Interviewer: A tryptophan on a beta strand sits among the binding-site residues of our target, a DUF2158 domain-containing protein. The binder is a nanobody, and numbering runs sequentially along each chain.

The target sequence is: MSFEPGDTVQLKSGGPLMTVEQVGKAAMTGEDTVWCVWFEKVGSRQARQEATFRPTSLEKSSPSYGGSFSVSRA

The starting nanobody is: EVQLVESGGGLVQPGGSLRLSCAASGFTLRTRIMSWVRQAPGKGLEWIGRIQQLVPPLYNPSLQSLVTISRDNSKNTLYLQMNSLRAEDTATYYCARDSPPSDGLDYWGQGTTVTVSS

Predicted structure:
Amino acid sequence: MSFEPGDTVQLKSGGPLMTVEQVGKAAMTGEDTVWCVWFEKVGSRQARQEATFRPTSLEKSSPSYGGSFSVSRA
Amino acid sequence: EVQLVESGGGLVQPGGSLRLSCAASGFTLRTRIMSWVRQAPGKGLEWIGRIQQLVPPLYNPSLQSLVTISRDNSKNTLYLQMNSLRAEDTATYYCARDSPPSDGLDYWGQGTTVTVSS
Repeated sequence: MSFEPGDTVQLKSGGPLMTVEQVGKAAMTGEDTVWCVWFEKVGSRQARQEATFRPTSLEKSSPSYGGSFSVSRA
Repeated sequence: EVQLVESGGGLVQPGGSLRLSCAASGFTLRTRIMSWVRQAPGKGLEWIGRIQQLVPPLYNPSLQSLVTISRDNSKNTLYLQMNSLRAEDTATYYCARDSPPSDGLDYWGQGTTVTVSS
């Protein structure tokens, strides 16, 4: 599965919705790596969080809040 | 200002254990990707491992059985536990803050020296 910067993703096991910031090989390990960011509320502020994952740990995911209606018209 | 201060190095005998500490200030350690690296005399940098949120720490496969990375977010401190030490583990050990998306280490401590001698 391939990812691109700007994709929205989650861990296959669950967790926060994240945005892919970079995809490539990690310089220190040489492994395929996906860098992700998200925000968490910390007290009254939002704090930027970051982590990296192997591509096999992630799945593409869409925010569900802005769902579209399909309206059938004759 | 960002500071990383390693401590806990020293002289140990082969087969011994040592825990290194890295006190972070100027940023919240929990929110960042952190690495331990080492440099043996006359050698290049060797990556030991990385700790971050959401997944277990990742280790250099050649060192995986010897090391454990942990952190105490309430003390903003990163740890490296080393066991079954060998002469080849003699090095200066650094903690560093990873800088995705650049995949670089953007801040480093001064290092703490571990000597394994017999």

How do they meet?

Designer: All structures and binding outcomes here are computer predictions, not measurements. That tryptophan, Trp35, lies against the binder's CDR3 loop. CDR2 sets Leu54 among the target's Leu11, Pro16, Trp38 and Phe53. In CDR1, Arg30 and Arg32 form salt bridges with target Glu40 and Glu50, respectively, while framework Trp47 rests on target Met28 and Thr29.

Interviewer: What does Pro100Gly, in CDR3, do?

Designer: It ranks far better and becomes the working design. Proline lay against target Trp35 and Glu50, whereas glycine only grazes Gln22 and Trp35. However, binder Ile33 and Asp98 now reach Trp35, and the backbone of Ser99 hydrogen-bonds to target Gln22. Removing the rigid ring probably lets the loop settle closer.

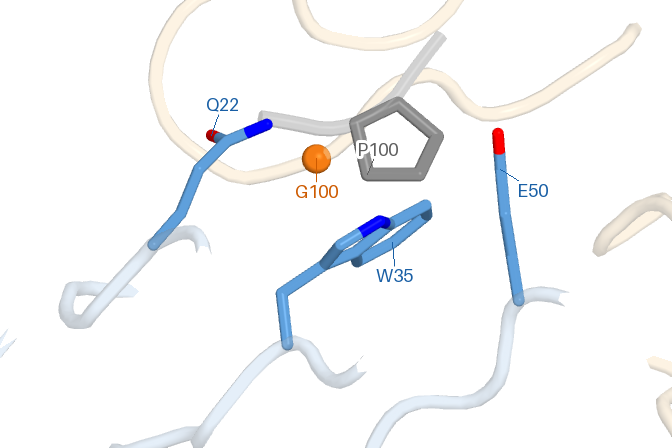
Pro100Gly, with the old residue in gray, the new in orange, and target Gln22, Trp35 and Glu50 in blue. Here and below, any dashes link polar atoms that lie close in one sampled model; the discussion ignores those that don't recur across predictions.

Interviewer: And Asp98Asn, in the same loop?

Designer: That is a large predicted loss. Asparagine still touches target Trp35, but the binder shifts. Its Trp47 leaves target Thr29, its Gln53 leaves Trp38, and its Ser99 loses the bond to Gln22. Since the two side chains are similar in size, aspartate's charge or hydrogen-bonding pattern may help organize the loop.

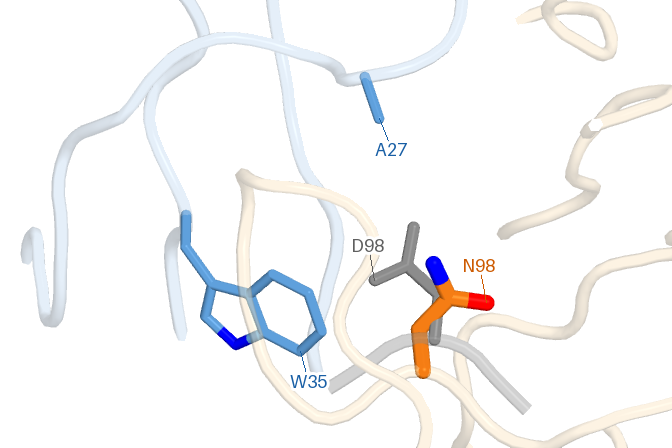
Asp98Asn beside target Ala27 and Trp35.

Interviewer: What about Ile33Asn in CDR1 together with Leu58Ser in CDR2?

Designer: The pair ranks far worse, with no reliable placement on the target. Ile33 lay against target Trp35, Glu50 and Ala51, while Leu58 only brushed Arg54. Making the well-packed isoleucine polar seems the likelier cause, though this trial cannot separate the substitutions.

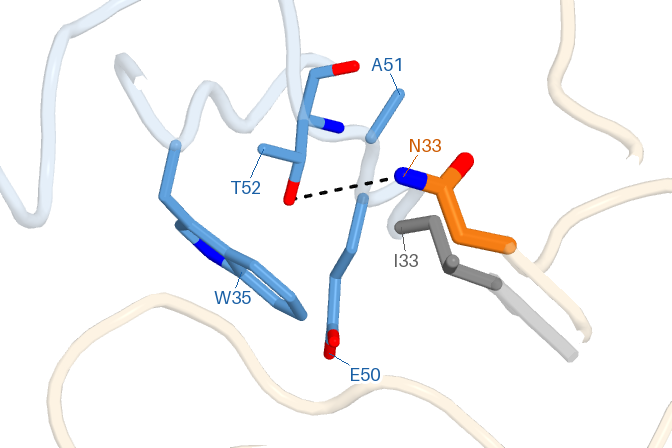
Ile33Asn with target Trp35, Glu50, Ala51 and Thr52.

Interviewer: How does Pro101Phe fare in CDR3?

Designer: It is a much poorer predicted binder, and its position is uncertain. Proline fitted against target Gln22, Gly24, Lys25 and Trp35. Its compact ring, which also restrains the backbone, plausibly suits these strands better than a projecting aromatic group.

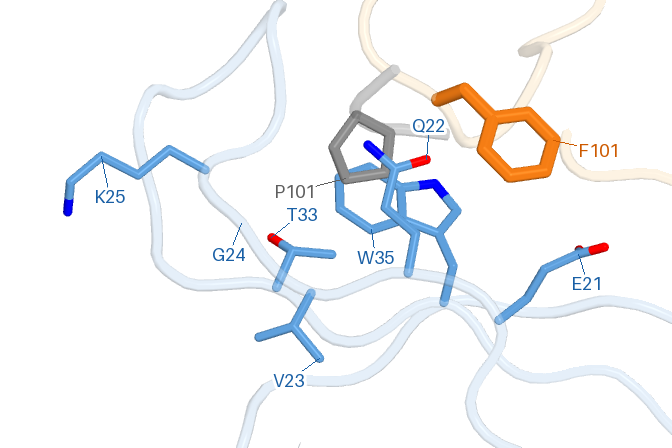
Pro101Phe near target Gln22, Gly24, Lys25 and Trp35.

Interviewer: Suppose Asp98Asn comes with another CDR3 substitution, Leu105Phe?

Designer: The modelled interface deteriorates sharply. Asn98 stays on target Trp35, but Phe105 finds no lasting contact where leucine met Ala27 and Met28. Binder Ile33 trades target Glu50 for Thr52, Ser99 loses its bond to Gln22, and Pro101 leaves Lys25. Asp98Asn was already costly alone, so the phenylalanine need not be responsible.

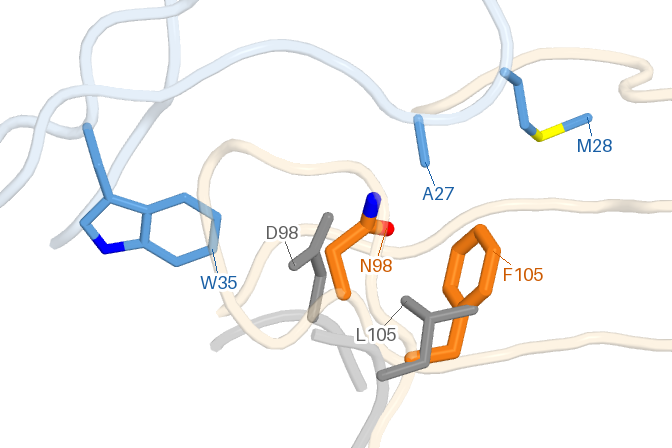
Asp98Asn and Leu105Phe with target Ala27, Met28 and Trp35.

Interviewer: What happens with Arg32Tyr in CDR1 and Ser102Glu in CDR3?

Designer: They bring a large predicted loss, leaving no dependable bound arrangement. Tyrosine cannot replace arginine's salt bridge to target Glu50. Serine hydrogen-bonded to target Gln22 through both backbone and side chain, which a longer, charged glutamate may disrupt. Either change could account for the result.

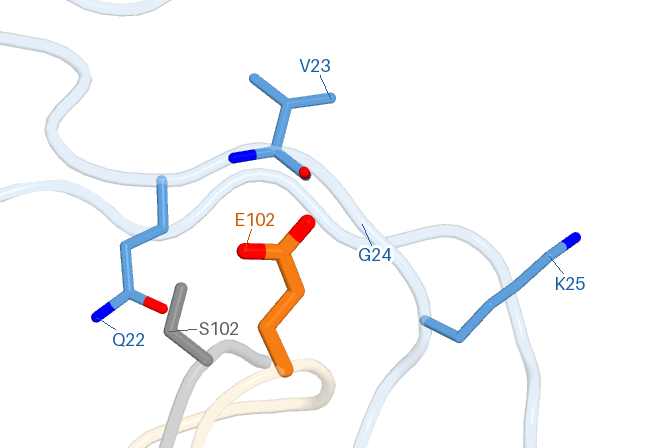
Ser102Glu, with the variant overlaid on the earlier design's pose, near target Gln22, Val23, Gly24 and Lys25.

Interviewer: And Leu58Glu combined with Pro101Trp?

Designer: This variant ranks far worse and cannot be placed with confidence. Leu58 scarcely met target Arg54, but Pro101 was nestled against the strands around target Trp35. Given the phenylalanine result at 101, I suspect the still bulkier tryptophan.

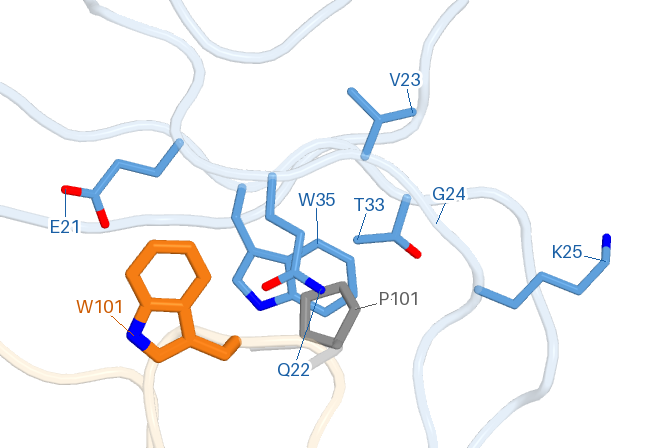
Pro101Trp near target Gln22, Gly24, Lys25 and Trp35.

Interviewer: What comes of Leu54Ala with Asp98Leu?

Designer: The modelled interaction gets much weaker, and no convincing complex emerges. Alanine is probably too short to cover the target's hydrophobic patch at Leu11, Pro16, Trp38 and Phe53. Meanwhile, leucine at 98 removes the binder's charge beside target Trp35. Their separate costs are unknown.

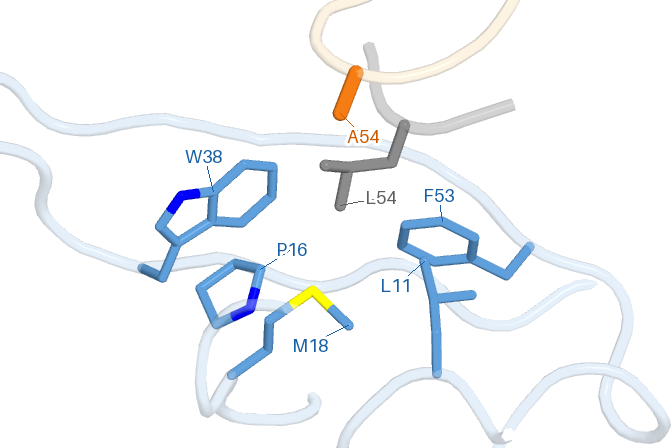
Leu54Ala among target Leu11, Pro16, Met18, Trp38 and Phe53.

Interviewer: How about Val55Ile in CDR2 with Leu105Phe?

Designer: The modelled interface improves, and both join Gly100 in the working design. Isoleucine touches target Phe53 as valine did, while Phe105 keeps Met28 but lacks leucine's contact with Ala27. Larger hydrophobic side chains may cover these spots more fully, but the contacts alone do not explain the gain or show which substitution supplies it.

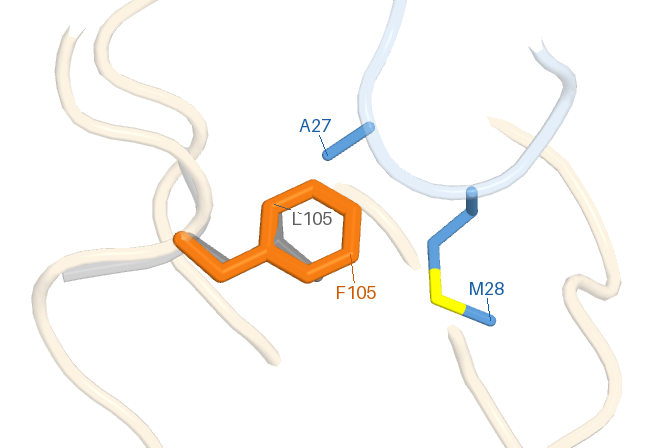
Leu105Phe beside target Ala27 and Met28.

Interviewer: What does Leu58Glu do by itself?

Designer: The ranking is essentially unchanged, so the working design keeps leucine. That leucine has no consistent target partner, whereas glutamate forms a salt bridge with target Arg54. The attraction may only repay the cost of drawing both charges away from water.

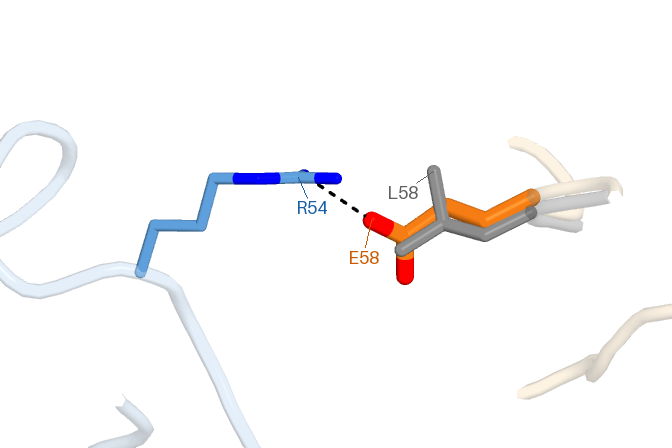
Leu58Glu beside target Arg54.

Interviewer: And Ile55Phe?

Designer: It makes a far poorer predicted binder, with no trustworthy placement. Both valine and isoleucine sat against target Phe53. They are aliphatic and branch close to the backbone, so a long, flat ring may simply be the wrong shape for this space.

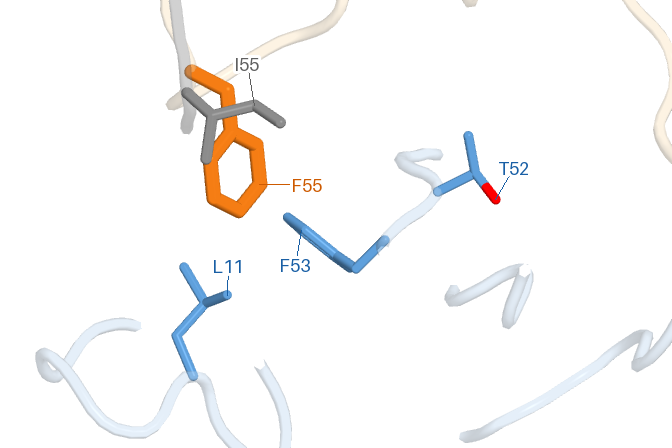
Ile55Phe, with the variant overlaid on the earlier design's pose, near target Leu11, Thr52 and Phe53.

Interviewer: What about its neighbor, with Leu54Tyr?

Designer: That ranks far worse, and the binding geometry is unresolved. Leucine fitted among target Leu11, Pro16, Trp38 and Phe53. Tyrosine brings extra bulk and a polar hydroxyl, which this hydrophobic patch probably cannot accommodate.

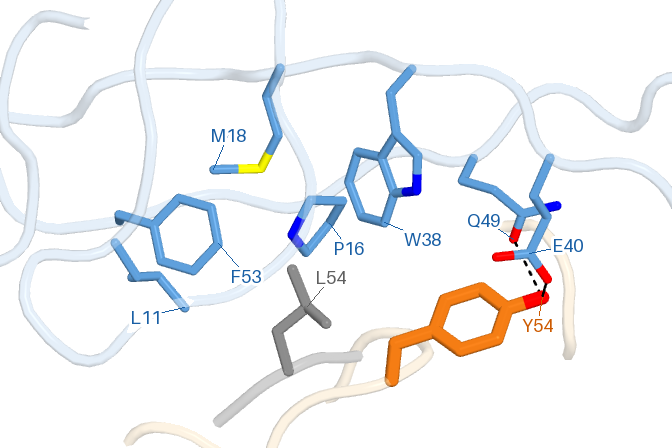
Leu54Tyr among target Leu11, Pro16, Trp38 and Phe53.

Interviewer: Back in CDR3, how do Asp98Phe and Gly100Tyr fare?

Designer: The modelled interface deteriorates greatly. Phe98 retains target Trp35 and Tyr100 leans on Gln22, while binder Arg50 and Gln52 gain hydrogen bonds to target Thr52. But binder Ile33 leaves Trp35, and both Ser99 and Pro101 lose their hold on Gln22. The added rings seem to displace the loop at a cost the new contacts cannot cover.

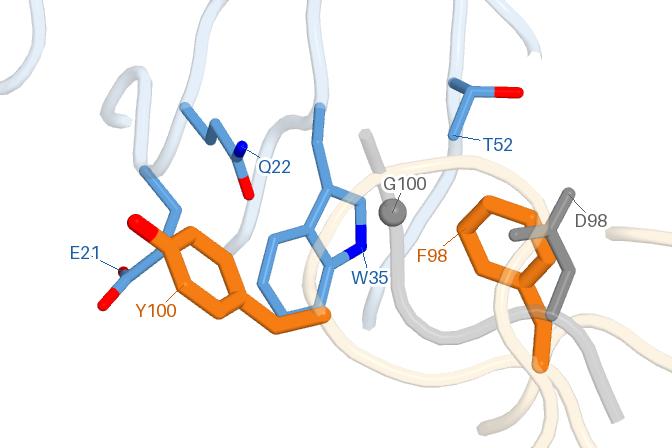
Gly100Tyr and Asp98Phe with target Glu21, Gln22, Trp35 and Thr52.

Interviewer: And Arg50Asn with Gln53Tyr, both in CDR2?

Designer: The predicted loss is large, and no clear pose emerges. Arg50 only skimmed target Thr33 and Thr52, but Gln53 lay on Trp38 and hydrogen-bonded to Gln49. Tyrosine may be unable to do both jobs, although losing the arginine could also matter.

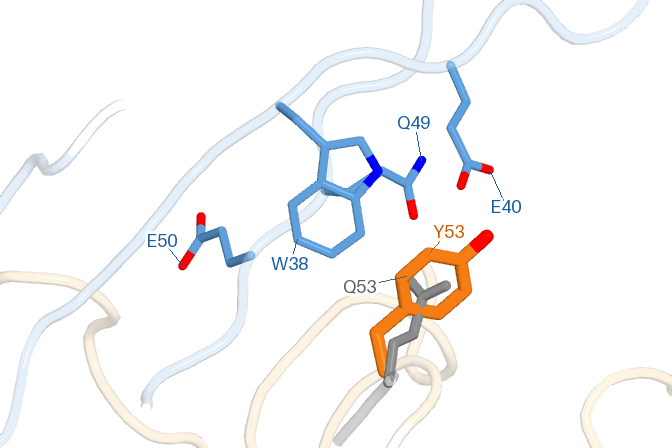
Gln53Tyr, with the variant overlaid on the earlier design's pose, near target Trp38, Glu40, Gln49 and Glu50.

Interviewer: What happens when Arg32Gly accompanies Pro101Phe?

Designer: The modelled interaction gets far weaker. Glycine gives up the salt bridge to target Glu50. Phe101 keeps only target Gln22, where proline also met Gly24, Lys25, Thr33 and Trp35. Binder Gln52 gains contact with target Thr52, but Ile33 leaves Trp35, and the backbone bonds from binder Thr31 to Glu50 and Ser99 to Gln22 disappear. Both loops appear to loosen.

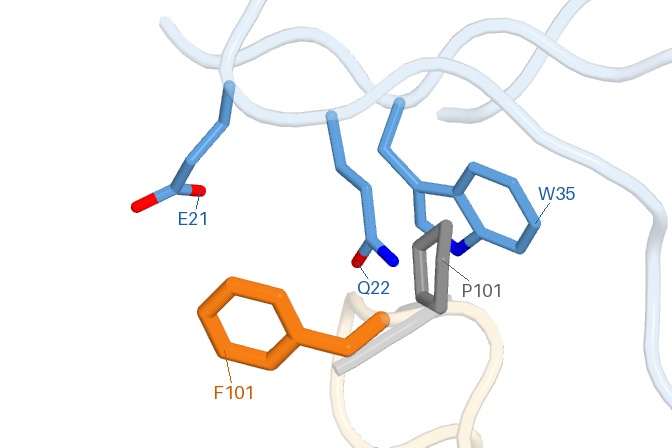
Pro101Phe, with the old binder overlaid on the new pose, near target Glu21, Gln22 and Trp35.

Interviewer: How about Arg32Tyr with Asp98Ser?

Designer: Together they rank far worse, with the binder's placement in doubt. The arginine that paired with target Glu50 is gone, as is the aspartate against Trp35. Every trial replacing Arg32 fares badly, but each includes another substitution, so its importance remains an inference.

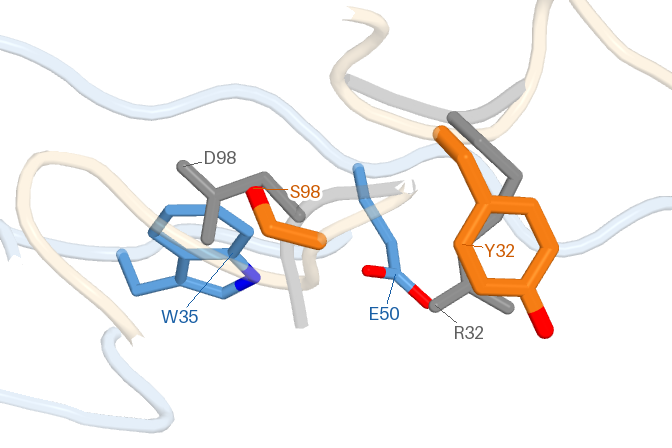
Arg32Tyr and Asp98Ser, with the variant overlaid on the earlier design's pose, near target Trp35 and Glu50.

Interviewer: And Thr31Ser in CDR1 with Leu58Glu?

Designer: That is a predicted gain, and both enter the working design. Serine keeps threonine's backbone hydrogen bond with target Glu50 and adds a bond to Gln49, perhaps because losing the methyl group frees its hydroxyl to turn. Glu58 again pairs with target Arg54. Since Leu58Glu alone made little difference, the gain probably comes from serine or from the combination.

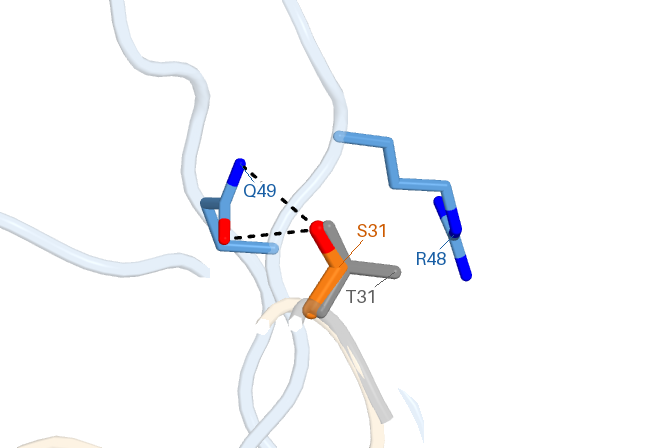
Thr31Ser beside target Arg48 and Gln49.

Interviewer: Which design is best overall?

Designer: The one carrying Thr31Ser, Val55Ile, Leu58Glu, Pro100Gly and Leu105Phe. It ranks far better than the start, and its interface is predicted with confidence.

Its sequence is: EVQLVESGGGLVQPGGSLRLSCAASGFTLRSRIMSWVRQAPGKGLEWIGRIQQLIPPEYNPSLQSLVTISRDNSKNTLYLQMNSLRAEDTATYYCARDSGPSDGFDYWGQGTTVTVSS

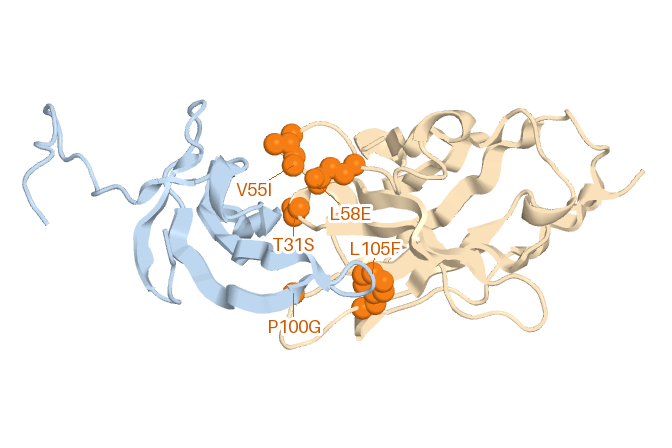
The whole final complex, with the target in pale blue, the binder in pale orange, and side chains that differ from the start as orange spheres.

Interviewer: So what does this target want from a binder?

Designer: The predictions favor a CDR3 lying close against target Trp35 and Gln22. That means aspartate at 98, glycine at 100 and proline at 101, with Ser99 and Ser102 supplying hydrogen bonds and Ile33 adding hydrophobic support from CDR1. In CDR2, they favor aliphatic side chains, leucine at 54 and isoleucine or valine at 55, for the patch around target Phe53. Binder Val37, Trp47 and Phe105 provide a hydrophobic surface for target Met28.

Around these patches, the best model pairs binder Arg30, Arg32 and Arg50 with target Glu40, Glu50 and Glu31, respectively, and binder Ser31 and Gln53 hydrogen-bond to target Gln49. The bridge from binder Glu58 to target Arg54 seems to add little alone. The predictions argue against aromatic rings at binder positions 54, 55 and 101, against proline and possibly bulky residues at 100, and against replacing Asp98, even with something as similar as asparagine.